The binder covers a largely helical surface on a PD-(D/E)XK nuclease superfamily protein from Micrococcales. This surface joins the target's N-terminal helix, the tryptophan-bearing loop that follows it and a helix near the C-terminus, and it mixes nonpolar side chains with charged ones.

Target sequence: MRLCAGLAWLLTPDGWHGLGTTLLRALLDELGFTALEEADVAGASVVTEEWSTDNTTRADIVVRLPQSATTVLVEAKVWAGEQPNQCQRLAELWASESPTLVFLTRTGSQPLTAREGDHWIPLAWASVARLMHQVDAPSWSPGARELRETIEVYGGTAHG

Starting minibinder, 74 residues: SLTFEEALNTADALYRIEKAEAAGRTAEEAMRPAPARIRELSREARRRGPTVADWERLFIEALRELRDEIREER

Backbone model:
């Protein structure tokens, strides 16, 4: 969860990382959300370890944009594999928000537990590292720079 | 003794408190969205007087350890 908490922090518009909305916008653009208002993105909430209403399933990162009612749900894998029916449960339990579903892995693999018909966007940690390099480097706080390097080590040098 | 997530979230909470108080809001208002454990750590940090820079140093140390772990597993 360490990388997930770090990523969620970098995506949070008013975090002390010094990026404002820039990484969040880069991620949203990558996911196809290219027309969002600044106020919508700046008002984003980013929650880690959000439990389903029935308390059976936990989402790693949930991003919510208040004006467009956009929800992005990220399930991230670092060392652990998928739990039984995990992606199916995530899609079902958050279905009322019609979330964009992102499956974040080291290599960008497809989820194994997704139900047929659910559309999960695969994302690699290397792609997150690439997005970070697109953001203006002078704005990064010292802690944010260290986190970027850690993410780069995890995903950016892997040739699996 | 602090986990990486506790160090990160506490540093972020202390930063938000500083911004809130500069804007005339209270520390308790700024901490309200945070988990109970993070609120407790933040209150303790404020009583002892550590700065955001002190917590950032601990966070950076934890990140360097994590990078070493990743490299060892490769």
């Amino acid at each position: 969860m360490r990388l997930c908490a770090g990523l969620a922090w970098l995506l949070t518009p008013d975090g002390w990382h010094g990026l404002g909305t820039t990484l969040l916008r880069a991620l949203l653009d990558e996911l196809g959300f290219t027309a969002l208002e600044e106020a919508d993105v700046a008002g984003a909430s980013v929650v880690t370890e959000e439990w389903s209403t029935d308390n059976t399933t936990r989402a790693d990162i949930v991003v919510r944009l208040p004006q467009s009612a956009t929800t992005v749900l990220v399930e991230a894998k670092v060392w652990a594999g998928e739990q039984p029916n995990q992606c199916q449960r995530l899609a079902e339990l958050w279905a009322s928000e019609s979330p964009t579903l992102v499956f974040l892995t080291r290599t960008g693999s497809q989820p194994l537990t997704a139900r047929e018909g659910d559309h999960w966007i695969p994302l690699a940690w290397a792609s997150v590292a690439r997005l970070m390099h697109q953001v203006d480097a002078p704005s990064w706080s010292p802690g944010a720079r260290e986190l970027r390097e850690t993410i780069e080590v995890y995903g950016g040098t892997a040739h699996g | 003794s602090l986990t990486f997530e506790e160090a990160l979230n506490t540093a972020d909470a202390l930063y938000r408190i500083e911004k809130a108080e500069a804007a005339g809001r209270t520390a308790e208002e700024a901490m309200r969205p945070a988990p109970a454990r993070i609120r407790e750590l933040s209150r303790e940090a404020r009583r002892r007087g550590p700065t955001v820079a002190d917590w950032e140093r601990l966070f950076i140390e934890a990140l360097r350890e994590l990078r070493d772990e990743i490299r060892e597993e490769r």

Binder helix 1 runs past target Arg2, Ala5, Trp9, Asp14 and Trp16, while binder helix 4 follows the target from Pro142 to Tyr154. All structures and effects on binding described here are computed from a model of the interface, not measured.

## Round 1: A22R and S42A

With A22R and S42A together, interaction with the target is predicted to be favoured over that of the starting design. Neither binder position, 22 in helix 1 or 42 in helix 3, has a lasting contact with the target before or after. Binder Asp12 also stops resting against target Trp9, so the contacts do not explain the gain. Both swaps are carried forward.

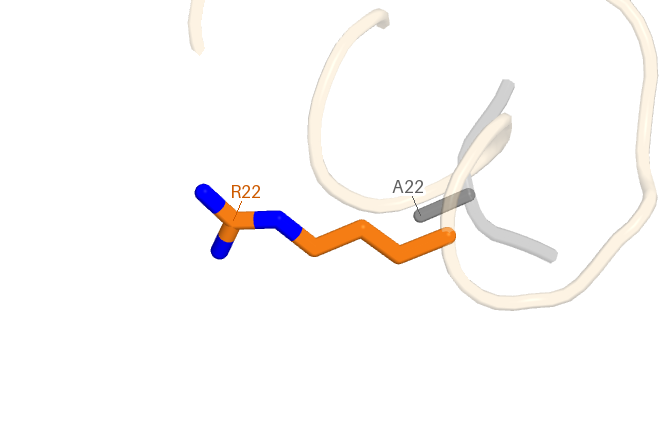
The A22R swap, with the old side chain in gray and the new in orange; target residues, blue in close-ups, are too distant to appear. Dashes in these pictures mark polar contacts in a single prediction; the text counts only contacts that most of the models share.

## Round 2: A7I

The A7I variant is predicted to gain a great deal of affinity over the best design so far. Neither alanine nor isoleucine at this helix 1 position engages the target. Elsewhere, binder Arg67 settles against target Glu146, and binder Glu5 leaves target Ala5. The larger nonpolar side chain may act indirectly, by improving the fit between the binder's own helices. The swap is kept.

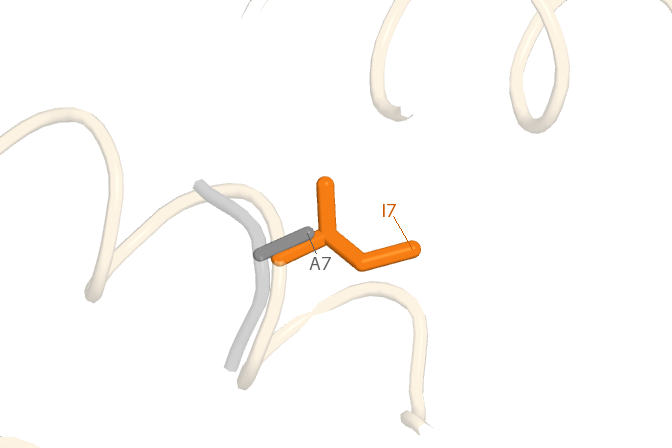
The A7I swap, with no target residue near enough to show.

## Round 3: L63Y

Following L63Y, the binder is expected to bind far more weakly. Binder Leu63, in helix 4, lies against target Glu146, Leu147 and Thr150. Tyrosine retains these neighbours and adds hydrogen bonds, including to the backbone of target Arg2 and Gly6. Binder Arg64 also replaces Arg67 in leaning on target Glu146. The ring is probably too bulky for this central site, despite the extra bonds, and leucine stays.

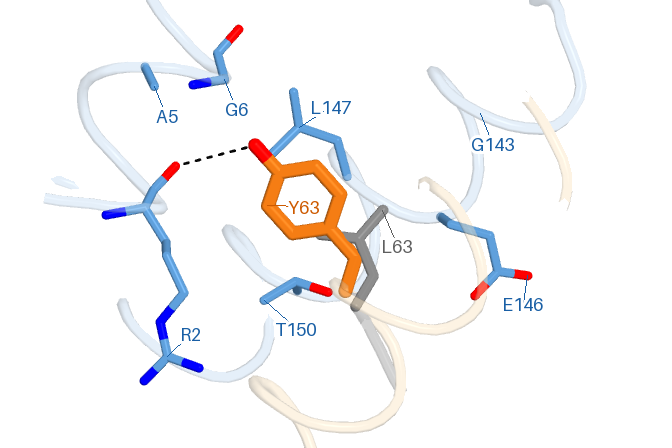
The L63Y swap among target Arg2, Gly6, Glu146, Leu147 and Thr150.

## Round 4: E5I and R16A

With E5I and R16A, both in helix 1, the modelled interaction is disfavoured. Binder Ile5 removes a negative charge near target Glu49 and touches target Ala5, but binder Ala16 gives up the arginine's salt bridge to target Asp14. That loss may outweigh the new nonpolar contact, although the effects of the two swaps cannot be separated. Neither is retained.

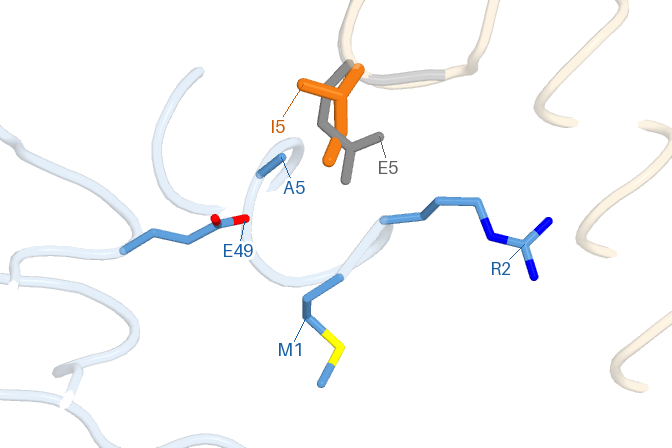
The E5I swap beside target Met1, Arg2, Ala5 and Glu49.

## Round 5: D12T, A36P and P50E

The variant carrying D12T, A36P and P50E gains predicted affinity. In binder helix 1, Asp12 simply rests against target Trp16, whereas Thr12 hydrogen-bonds to it. Binder Leu8 now reaches the same tryptophan, and binder Tyr15 bonds to target Asp14 as binder Arg16 loses its salt bridge there. Binder positions 36, in helix 3, and 50, in a loop, remain clear of the target.

A small neutral side chain plausibly suits the tryptophan ring better than a carboxylate, but the gain cannot be assigned to one swap. All three enter the best design so far.

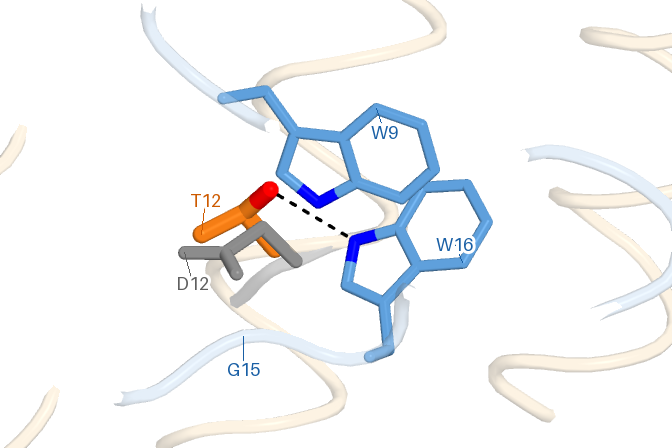
The D12T swap with target Trp9, Gly15 and Trp16.

## Round 6: L8F and R67T

Following L8F and R67T, computed binding is much weaker. Binder Phe8 keeps the leucine's contacts with target Ala5, Trp9 and Trp16, and its backbone adds a hydrogen bond to the last. In helix 4, binder Thr67 still reaches target Thr150 and Val153 but lacks the arginine's salt bridges to target Glu146 and Glu149. Losing this charge pairing is a likely cause, though the bulkier phenylalanine may contribute. Both swaps are dropped.

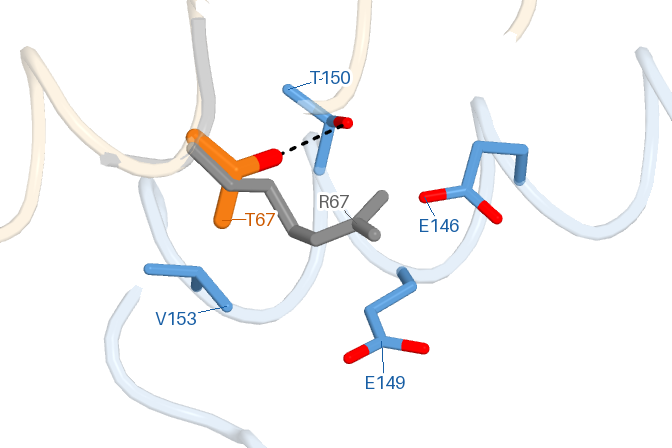
The R67T swap facing target Glu146, Glu149, Thr150 and Val153.

## Round 7: L63W, L66Y and R67Y

With L63W, L66Y and R67Y in helix 4, interaction is predicted to be strongly disfavoured. Binder Trp63 extends to target Arg2 and Leu3, while binder Tyr66 keeps target Arg2 but loses Leu3 and Thr150. Binder Tyr67 holds none of the arginine's contacts, and binder Glu69 loses its salt bridge to target Arg2. Crowding and lost charge pairing may both play a part. The best design so far is unchanged.

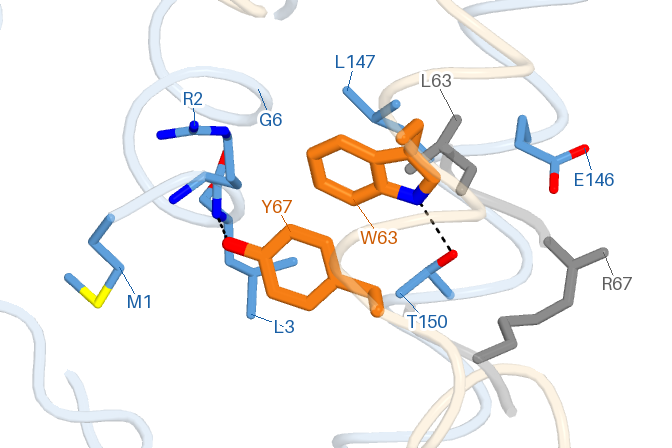
The L63W and R67Y swaps with target Arg2, Leu3, Glu146, Leu147 and Thr150.

## Round 8: E69Q

The E69Q variant is expected to keep about the affinity of the best design so far. Binder Glu69, late in helix 4, forms a salt bridge with target Arg2, and glutamine replaces it with a hydrogen bond. A neutral polar partner therefore seems sufficient for this arginine. With no clear gain, the swap is not adopted.

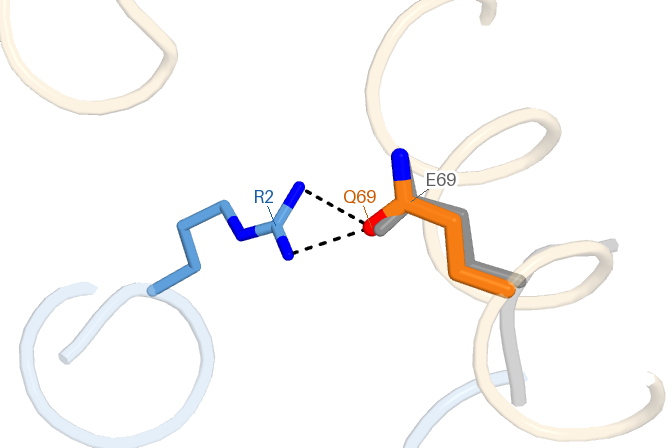
The E69Q swap next to target Arg2.

## Round 9: E50L

Following E50L, the binder is predicted to bind about as strongly as before. This binder loop position makes no persistent contact with the target as either glutamate or leucine. The glutamate's charge is thus unlikely to account for the gain in round 5, although removal of the original proline could still matter. Binder Glu50 stays.

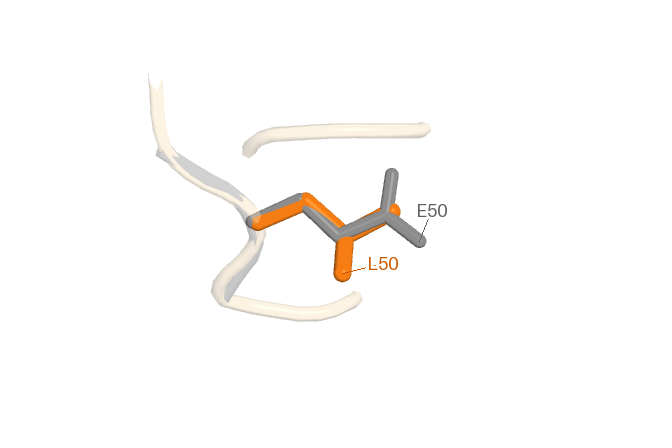
The E50L swap, with no target residue within drawing distance.

## Round 10: Y15H and R74Q

With Y15H and R74Q, the modelled interaction is essentially unaffected. Binder Tyr15 lies along target Asp14, Gly15 and Trp16. Histidine keeps the tryptophan contact and bonds to the aspartate's backbone, apparently an adequate substitute, though binder Lys19 loses a salt bridge to that aspartate. At the binder's C-terminus, Gln74 removes a positive charge near target Arg106 but only grazes the surface. Neither swap is taken forward.

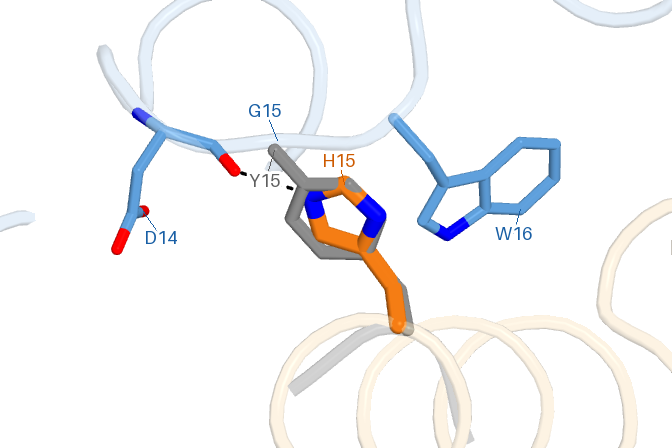
The Y15H swap against target Asp14, Gly15 and Trp16.

## Round 11: I7V, Y15H and K19R

The variant combining I7V, Y15H and K19R keeps roughly the same predicted affinity. Binder Val7, like isoleucine, stays off the target, and binder His15 repeats its contacts from round 10. Binder Arg19 only brushes target Asp14, where lysine forms a salt bridge. Unless opposing effects cancel, helix 1 tolerates these similar side chains and can spare that bridge. The swaps are set aside.

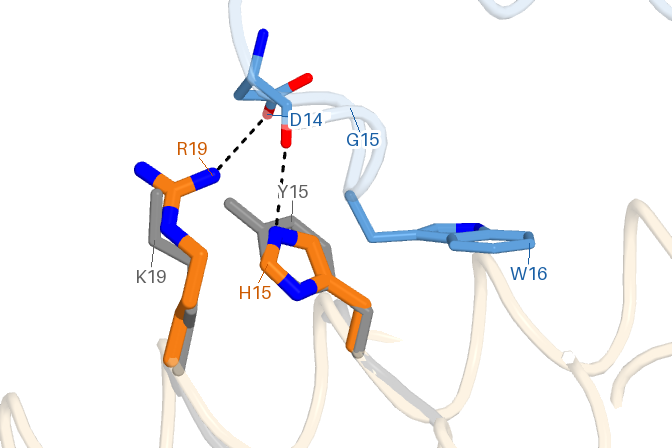
The Y15H and K19R swaps near target Asp14, Gly15 and Trp16.

## Round 12: R74I

Following R74I, computed binding is about as strong as before. Binder Arg74 sits near the like charge of target Arg106, while isoleucine makes only glancing contact with target Arg106, Val153 and Tyr154. Together with round 10, this suggests that any repulsion at the chain end costs little. The arginine remains.

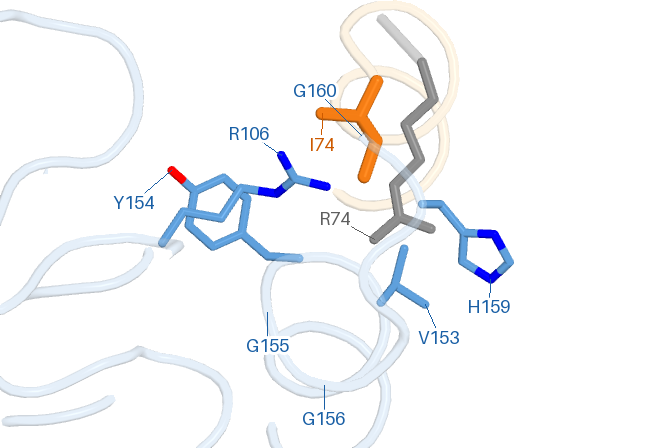
The R74I swap with target Arg106, Val153, Tyr154 and nearby C-terminal residues.

## Round 13: V52N and E73R

With V52N and E73R, at opposite ends of helix 4, interaction is predicted to be largely unaffected. Binder Asn52 retains little of the valine's contact with target Trp16, and binder Tyr15 disengages from target Asp14 and Gly15. Binder Arg73 lies against target Trp79, whereas the glutamate only skims target Arg106. These changes may be minor or may offset each other. Neither swap is kept.

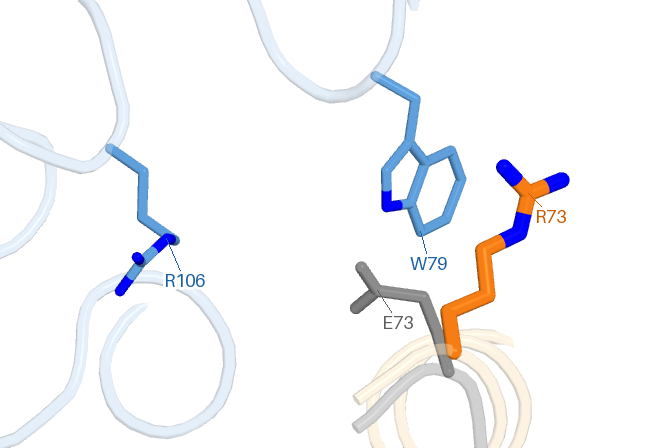
The E73R swap with target Trp79 and Arg106.

## Round 14: E5R

The E5R variant is expected to roughly match the affinity of the best design so far. In that design, binder Glu5 hydrogen-bonds to the backbone of target Met1. Arginine instead touches target Ala5, bonds to target Thr48 and forms a salt bridge with target Glu49. The new pairing brings no clear benefit, perhaps because water competes for polar groups at the edge of the interface. Glutamate is retained.

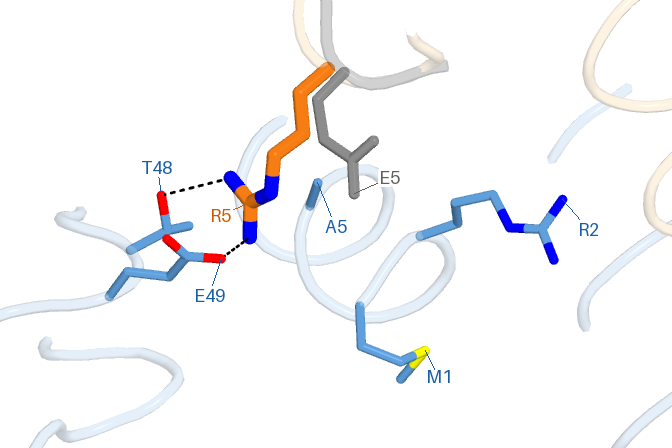
The E5R swap among target Met1, Arg2, Ala5, Thr48 and Glu49.

## Round 15: E56V

Following E56V, the binder is predicted to bind more weakly. Binder Glu56, early in helix 4, fits against target Trp16, Pro142 and Gly143, with hydrogen bonds to target Ser141 and the Gly143 backbone. Valine keeps only the tryptophan contact, and binder Tyr15 loses its hold on target Asp14 and Gly15. A carboxylate probably suits the exposed hydrogen-bond donors at the start of this target helix, which valine cannot satisfy. The swap is discarded.

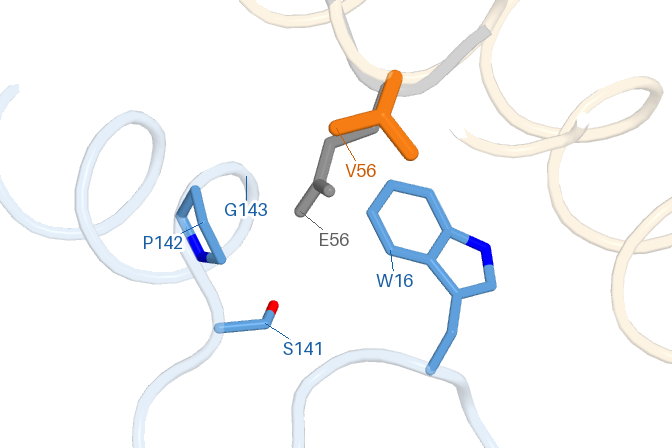
The E56V swap beside target Trp16, Ser141, Pro142 and Gly143.

## Round 16: R64H

With R64H, the computed interaction is little changed. In helix 4, the salt bridge from binder Arg64 to target Glu146 becomes a hydrogen bond from histidine. Binder Arg67 lies less snugly against that glutamate but keeps its salt bridge, which may make a second positive charge unnecessary. Binder Arg64 stays.

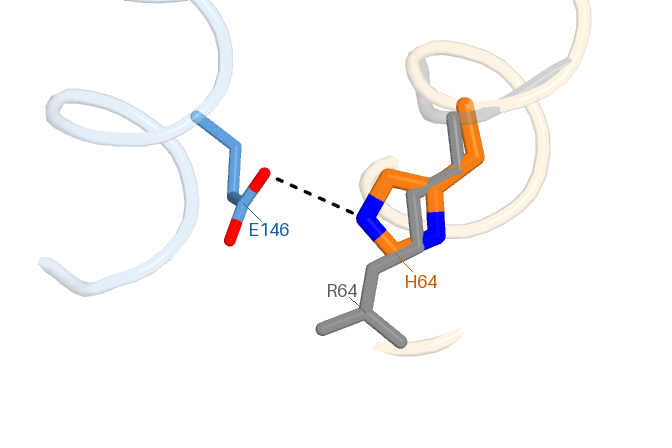
The R64H swap opposite target Glu146.

## Round 17: R22A

The R22A variant keeps about the same predicted affinity. It restores the starting alanine in binder helix 1, where neither side chain engages the target. This points to S42A as the likelier source of the gain in round 1, although that swap is never tested alone and the design has since changed. Binder Arg22 is left in place.

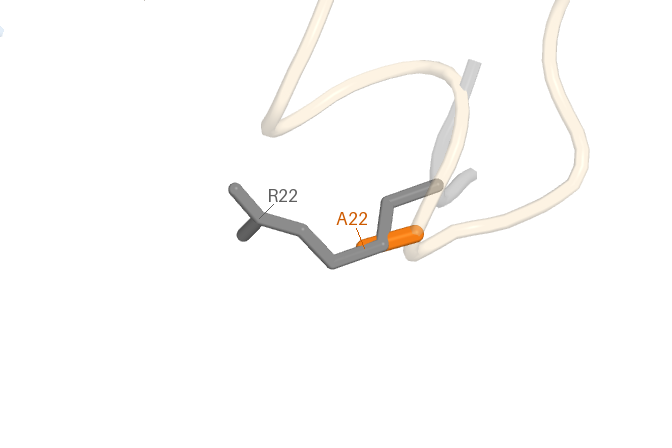
The R22A swap, with no target residue close enough to appear.

## The final design

The best design overall is the one from round 5, which carries A7I, D12T, A22R, A36P, S42A and P50E.

Final sequence: SLTFEEILNTATALYRIEKAERAGRTAEEAMRPAPPRIRELAREARRRGETVADWERLFIEALRELRDEIREER

It is predicted to bind far better than the starting design, and its interface is modelled with confidence. Of the changed binder residues, only Thr12 is in steady contact with the target.

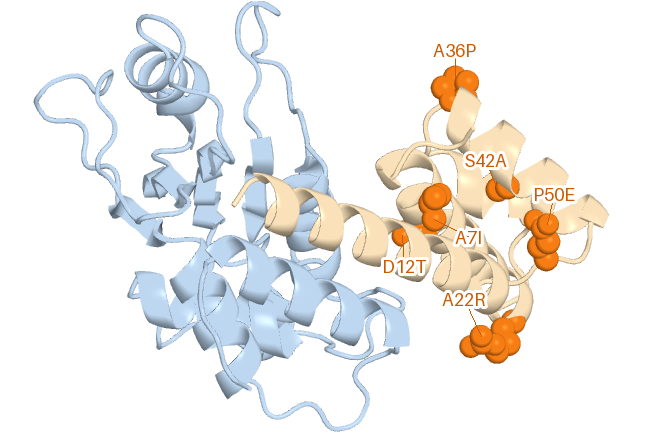
The final complex, with the target in pale blue, the binder in pale orange and the side chains that differ from the start as orange spheres.

## What the target wants from a binder

The predictions favour a nonpolar centre flanked by well-placed polar groups. Binder Leu8 and Phe59 cover target Trp9 and Trp16, while binder Ile60, Leu63, Leu66 and Ile70 follow the target helix from Pro142 to Tyr154. Of these binder positions, only 63 is tested alone, and there leucine is strongly preferred to tyrosine. The favoured polar groups are a glutamate at binder position 56, facing target Ser141 and Gly143, and, on the evidence of combined swaps, an arginine at binder position 67 for target Glu146 and Glu149 and a threonine at binder position 12 for target Trp16.

Away from direct contact, the predictions favour a branched nonpolar residue at binder position 7, where isoleucine gives a large gain and valine appears tolerated. Binder positions 64, 69 and 74 accept the substitutes tried, as position 5 does arginine and position 15 histidine. The changes to avoid are aromatic bulk at binder position 63 and a short nonpolar side chain at 56, along with the combinations that remove binder Arg67 and the pairing of E5I with R16A.